Mutations in a minibinder against a Desulfovibrionaceae mobile element protein

The target is a mobile element protein from Desulfovibrionaceae: MSKRRKFSAEFKAKVALEALTGELTLTELASKYDVHPTMIAGWKRQAKEGMVASFSGKAASVKKDSEAEIRELHAKIGQLTVEKDFLERAFAKR

The starting binder is: PSIPEAIRRGFRLFRDIERLARRIARRASREGDDGPPGFNDVLHAFLTVHLFRRTARRVLRRAAQ

Folding the sequences together gives this model.
């Protein structure tokens, strides 16, 4: 018995994202992607923990080349969150 | 701000975020297996655009009724 599957970071992120949205159960995701549910649960947990570290500002300083792009990404996320919150309030008022 | 303006600006931001997040994810994939820089930030980005799209769809569906 020789093989362990290797999963790219992009694939893990895609699957973890779907798990975080809650649209499919872990069992459904396992069937969809042919990945054991325990692996998907681990990726989901890792993603949650990493997001908490990122929001707390304790994330280790990463390589300089990435920092500017990550800051730009968070700036745009913040802007989109403002628009989402406005729409949610407008929706609730009707 | 108006609802149509918020939707228009929101979808422009949606596209910008997707483009930037995919670029960060592609760079990280080239660098190895041990949790590349930006992985969790990319996940945050994709979750945020998903939630915006859901909210916008609800608003648009109500307006169509």
């Amino acid at each position: 018995m020789s093989k362990r599957r290797k999963f790219s970071a992009e694939f893990k992120a895609k699957v973890a994202l779907e798990a975080l949205t809650g649209e499919l159960t872990l069992t459904e995701l396992a069937s969809k992607y042919d990945v054991h549910p325990t692996m998907i649960a681990g990726w989901k947990r890792q993603a949650k923990e990493g997001m908490v570290a990122s929001f707390s500002g304790k994330a280790a300083s990463v390589k300089k080349d990435s920092e500017a792009e990550i800051r730009e990404l968070h700036a745009k996320i913040g802007q989109l969150t403002v628009e989402k919150d406005f729409l949610e309030r407008a929706f609730a008022k009707r | 701000p108006s609802i149509p303006e918020a939707i228009r600006r929101g979808f422009r931001l949606f596209r910008d975020i997707e483009r930037l997040a995919r670029r960060i994810a592609r760079r990280a994939s080239r660098e190895g297996d041990d949790g590349p820089p930006g992985f969790n930030d990319v996940l945050h980005a994709f979750l945020t655009v998903h939630l915006f799209r859901r909210t916008a769809r609800r608003v648009l569906r109500r307006a169509a009724q």

All structures and binding effects described here are predicted, and none is measured.

As long as F14A is included, the binder is predicted to outbind the starting design. On binder helix 1, F14 has no stable partner, and the alanine only grazes target L80. The contacts do not explain the gain, though a bulky ring here may hinder the seating of the helix. F14A is kept in the parent sequence, the best design so far, on which each new mutant is built.

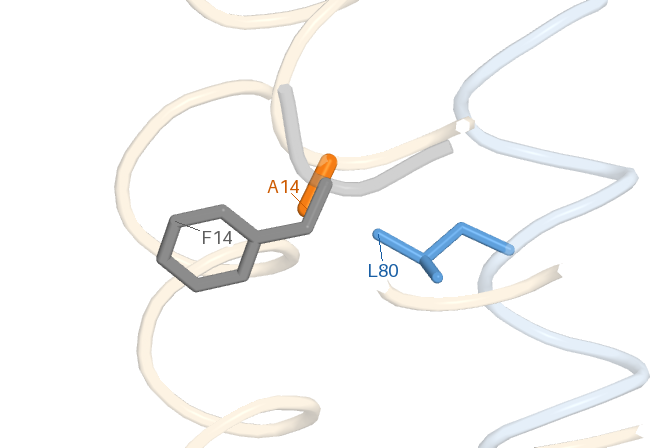
F14A beside target L80, with the old side chain in gray, the new one in orange and the target residue in blue. In every panel, a dashed line is a polar contact in that particular model; some don't hold up in repeat predictions, and the text doesn't count them.

When D41L/L43F is introduced, the modelled complex is tighter. Both sites lie on binder helix 2. D41 hydrogen-bonds to target H74, whereas leucine lies against I70, L73 and H74. L43 touches target A47, while phenylalanine reaches across A13, A16, L17, L20, A47 and M51. Both changes plausibly bury more nonpolar surface, but their contributions cannot be separated. The pair joins the parent sequence.

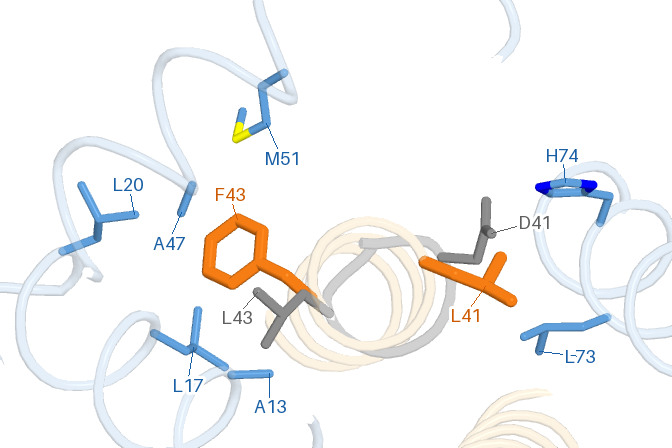
D41L/L43F among target A13, L17, L20, A47, M51, L73 and H74.

The A14E mutant is expected to bind the target much as the parent sequence does. Glutamate, like alanine, only brushes target L80. This helix 1 position apparently accepts either a small or a flexible, charged side chain more readily than the original aromatic ring. Alanine stays.

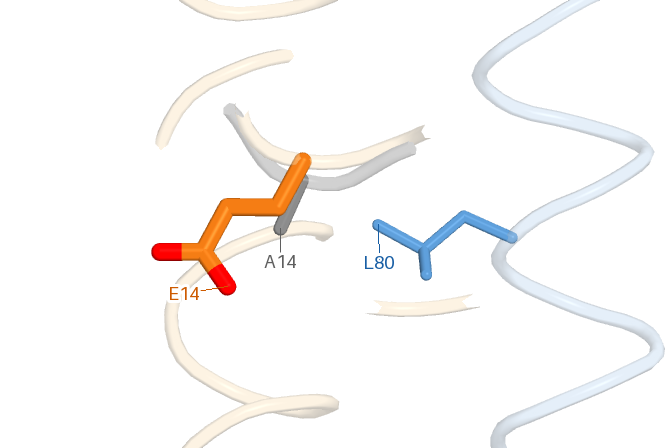
A14E beside target L80.

Versus the parent sequence, V59L is predicted to bind about equally well. Near the end of binder helix 2, valine rests on target F91, and the longer leucine also reaches L87. The extra hydrophobic contact brings no evident benefit, so valine seems sufficient and is retained.

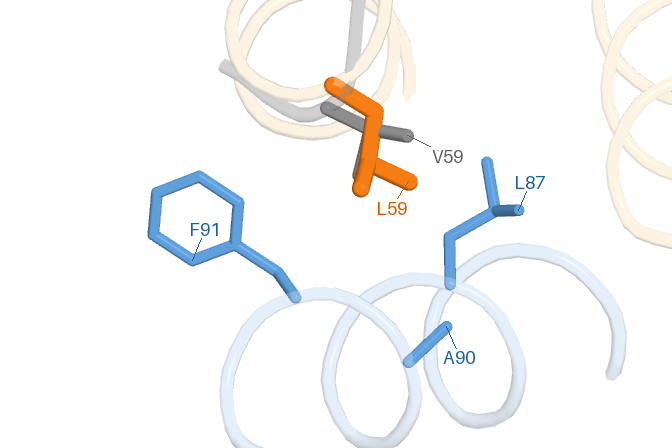
V59L with target L87, A90 and F91.

With L41K included, the binder is expected to underperform the parent sequence. Lysine keeps the contact with target I70 but gives up L73 and H74, and binder A21 and A45 also lose touch with L73. A charged side chain probably suits this largely nonpolar patch poorly, which would also fit the earlier result on replacing aspartate. Leucine stays.

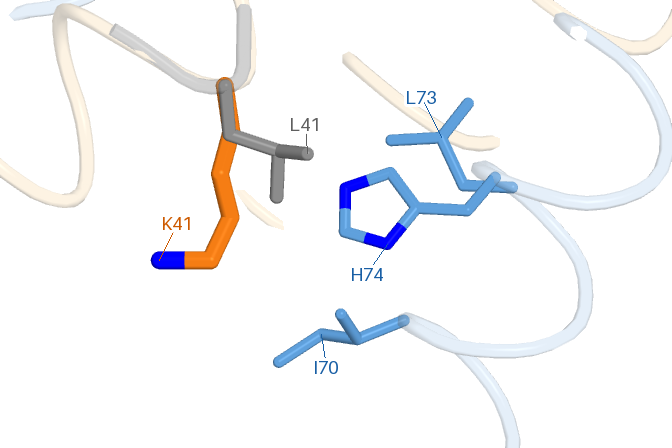
L41K with target I70, L73 and H74.

When R27Y/F39W is introduced, the predicted complex is weaker. On binder helix 1, tyrosine trades the R27 salt bridge to target E69 for a contact with S66. On helix 2, F39 nestles among target K12, A13, A16, Q46 and A47, but tryptophan retains only Q46, as though the larger ring does not fit. Either loss could be responsible, and neither mutation is kept.

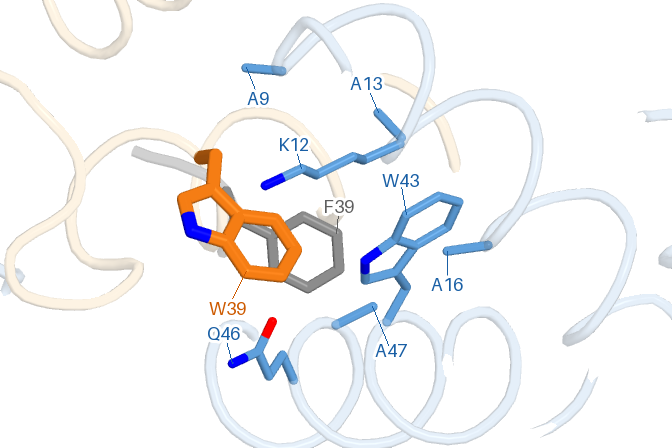
F39W with target A9, K12, A13, A16, W43, Q46 and A47.

The A45L mutant is predicted to bind far less avidly than the parent sequence. A45, on binder helix 2, sits against target L73, and leucine adds I77. Around it, however, binder I24 and L41 both lose target I70, and binder A21 loses L73. The likely reading is that leucine acts as a wedge where the helices approach closely, prying its neighbors off the target. Alanine is retained.

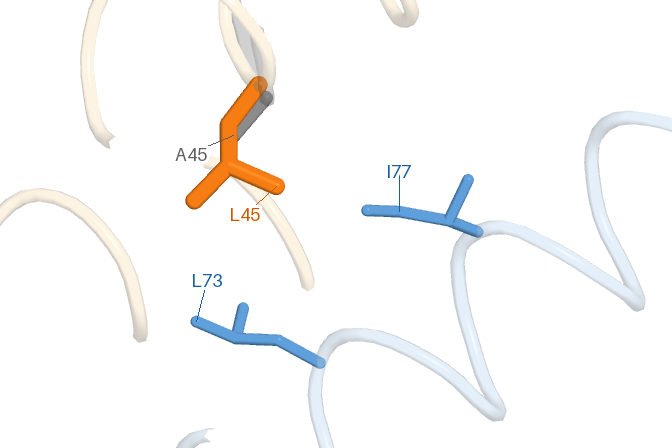
A45L with target L73 and I77.

Versus the parent sequence, F46E binds worse in the prediction. The phenylalanine on binder helix 2 covers target E10, A13 and K14, presumably using the aliphatic parts of the charged side chains. Glutamate loses that packing and puts a negative charge near E10, so lost burial and repulsion may both contribute. F46 stays.

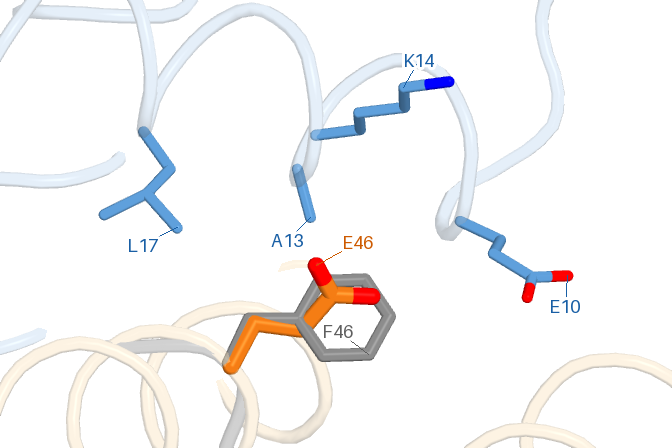
F46E with target E10, A13, K14 and L17.

As long as it carries F43L/R62E, the binder is expected to fall short of the parent sequence. Leucine at binder position 43 keeps target L17 and A47 but no longer reaches A13, A16, L20 or M51. At the end of helix 2, E62 still touches target F91, but loses the arginine's hydrogen bond to that residue's backbone and its contact with the like-charged R94. The result fits a preference for phenylalanine at 43 without isolating it, and both mutations are dropped.

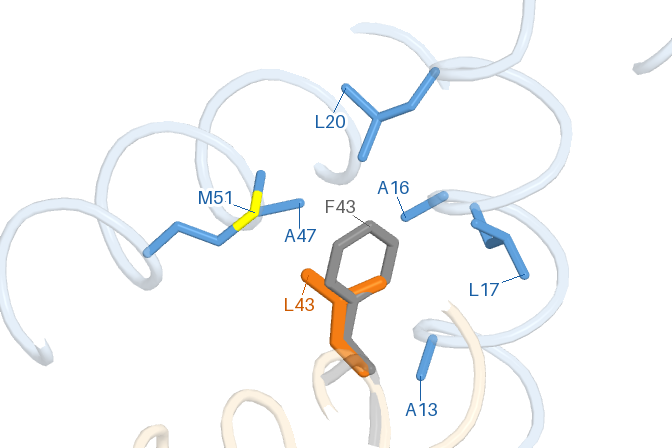
F43L with target A13, A16, L17, L20, A47 and M51.

When R22E is introduced, the computed complex is weaker. R22, on binder helix 1, forms a salt bridge with target E10. Glutamate remains against E10, so an attraction becomes a repulsion, which is the probable cause. Arginine is kept.

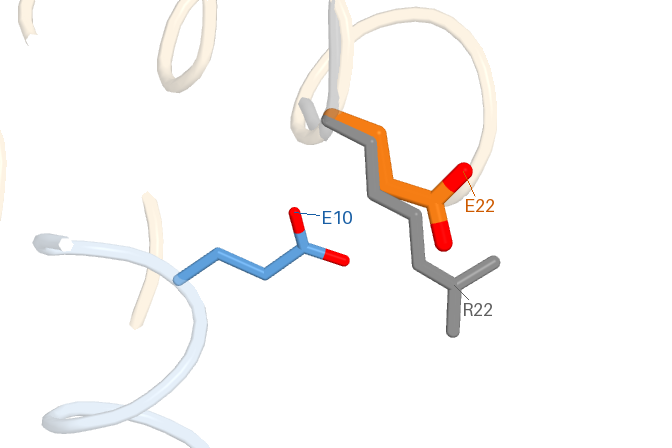
R22E beside target E10.

The D33K/L41K mutant is expected to bind less avidly than the parent sequence. D33, in the binder's loop, has no lasting target contact, while lysine there comes close to the positive charge of target K64. Binder K41 again holds I70 and loses L73 and H74. Since L41K is unfavorable alone, it could account for the result, and the effect of D33K remains unclear. Neither is carried forward.

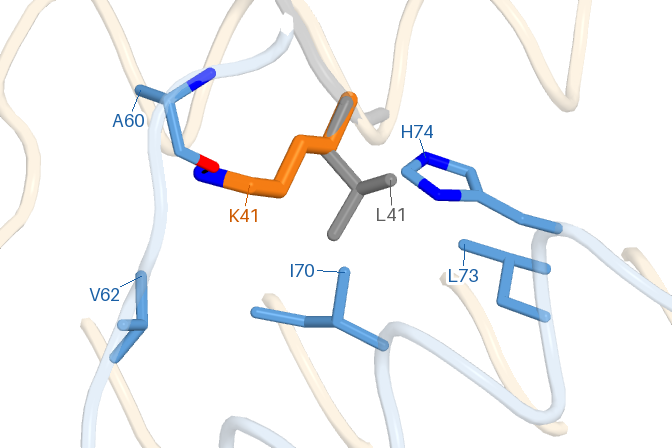
L41K with target A60, V62, I70, L73 and H74.

Versus the parent sequence, R58M is modelled as binding about equally well. Late in binder helix 2, methionine leans on target F91 as arginine does, suggesting that this contact has no need of a positive charge. The parent sequence is unchanged.

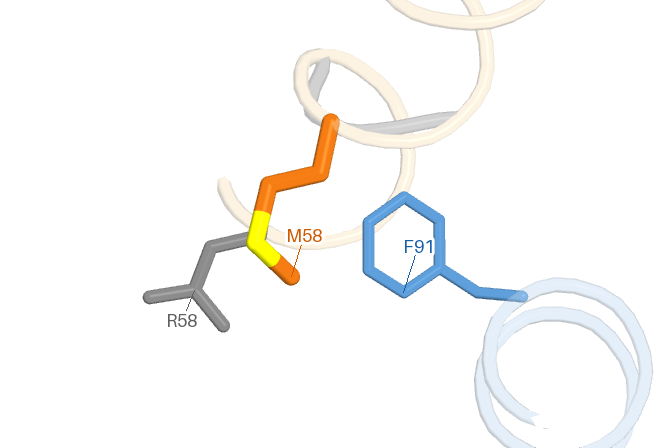
R58M beside target F91.

With R58T in place, the binder is predicted to track the parent sequence closely. The short threonine loses target F91, and binder R62 loses its hydrogen bond to the F91 backbone, while binder T55 gains one to target E88. These shifts may offset each other, or position 58 may simply matter little, as the methionine result would also allow. R58 remains.

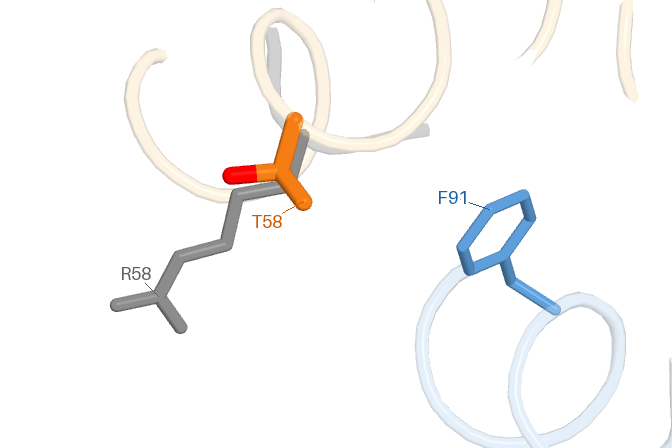
R58T beside target F91.

When I17T is introduced, the modelled complex is weaker. From the middle of binder helix 1, isoleucine spans target L73, K76, I77 and L80, whereas the smaller, more polar threonine touches only K76. Along the same helix, binder A6, R9 and D16 lose packing against target L87, E83 and K76, respectively. I17 appears to anchor the helix on this hydrophobic stripe, and it is retained.

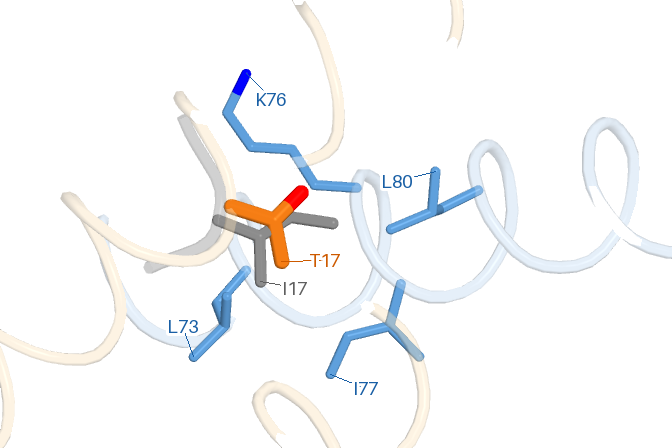
I17T with target L73, K76, I77 and L80.

The R26K/E31D mutant is expected to bind about as well as the parent sequence. Both helix 1 mutations conserve charge, yet K26 loses the salt bridge to target E10, and D31 loses the one to K63 and sits near the acidic D65. Binder D33 picks up a salt bridge to K63, which may compensate, or these ion pairs may contribute little. Neither mutation is adopted.

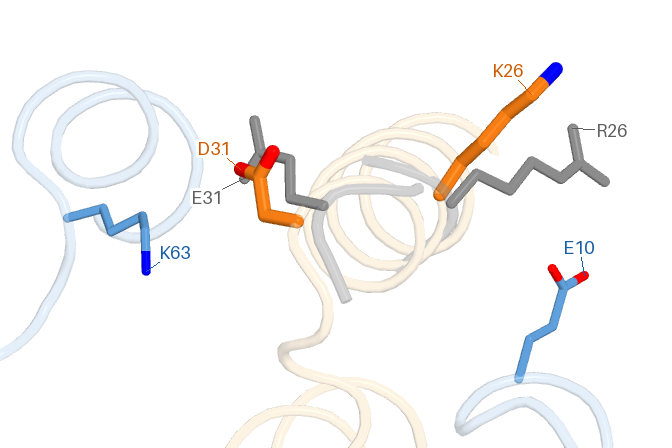
R26K/E31D with target E10 and K63.

Versus the parent sequence, G38V is predicted to bind better. Near the start of binder helix 2, glycine only skims target A9. Valine makes a real contact with it, and binder D34 also settles against A9, although binder H44 loses target I77. The added nonpolar bulk probably fills a gap, and replacing glycine may also steady the backbone. G38V is kept.

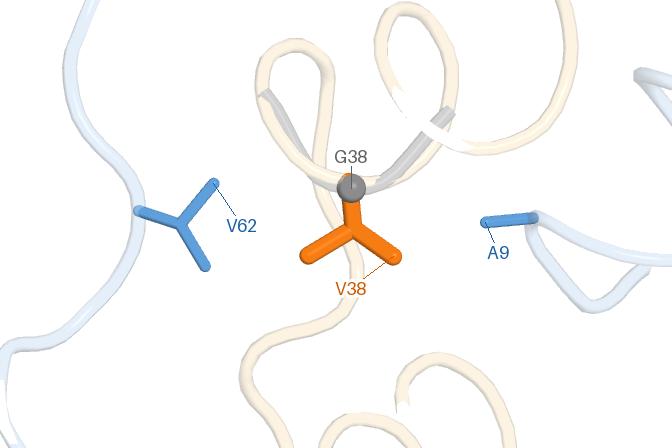
G38V with target A9 and V62.

The best design overall is F14A/G38V/D41L/L43F, which has a confidently modelled interface and is predicted to bind far better than the starting binder: PSIPEAIRRGFRLARDIERLARRIARRASREGDDGPPVFNLVFHAFLTVHLFRRTARRVLRRAAQ

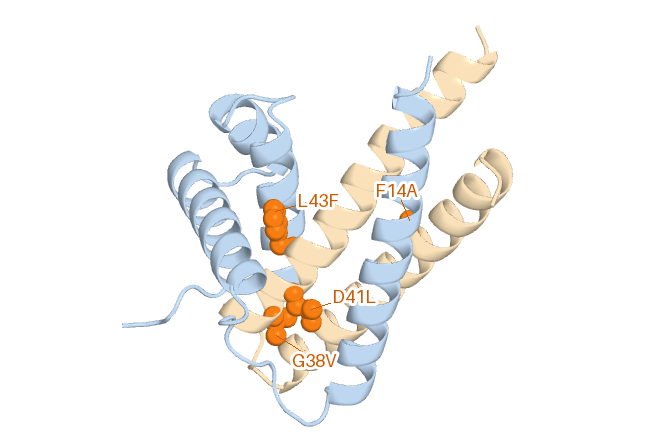
The whole final complex, with the target in pale blue, the binder in pale orange and the side chains that differ from the start as orange spheres.

The predictions favor a binder that covers two largely hydrophobic surfaces of this target. Along the target helix bearing I70, L73, I77 and L80, they favor aliphatic side chains at binder I17 and L41, with a small alanine at 45. On the surface around target A9, A13, A16, L17 and A47, they favor valine at binder position 38 and phenylalanine at 39, 43 and 46, although the evidence for 39 and 43 comes only from double mutants. Target E10 is best met by a positive charge at binder position 22. There is more latitude elsewhere in the binder, with alanine or glutamate serving at 14, arginine, methionine or threonine at 58, and valine or leucine at 59.

Above all, the predictions argue against added bulk at binder position 45. They also disfavor phenylalanine at 14, a small polar residue at 17, lysine at 41, and acidic residues at 22 or 46, where they face target E10. Larger hydrophobic side chains appear to help only where the target leaves room for them.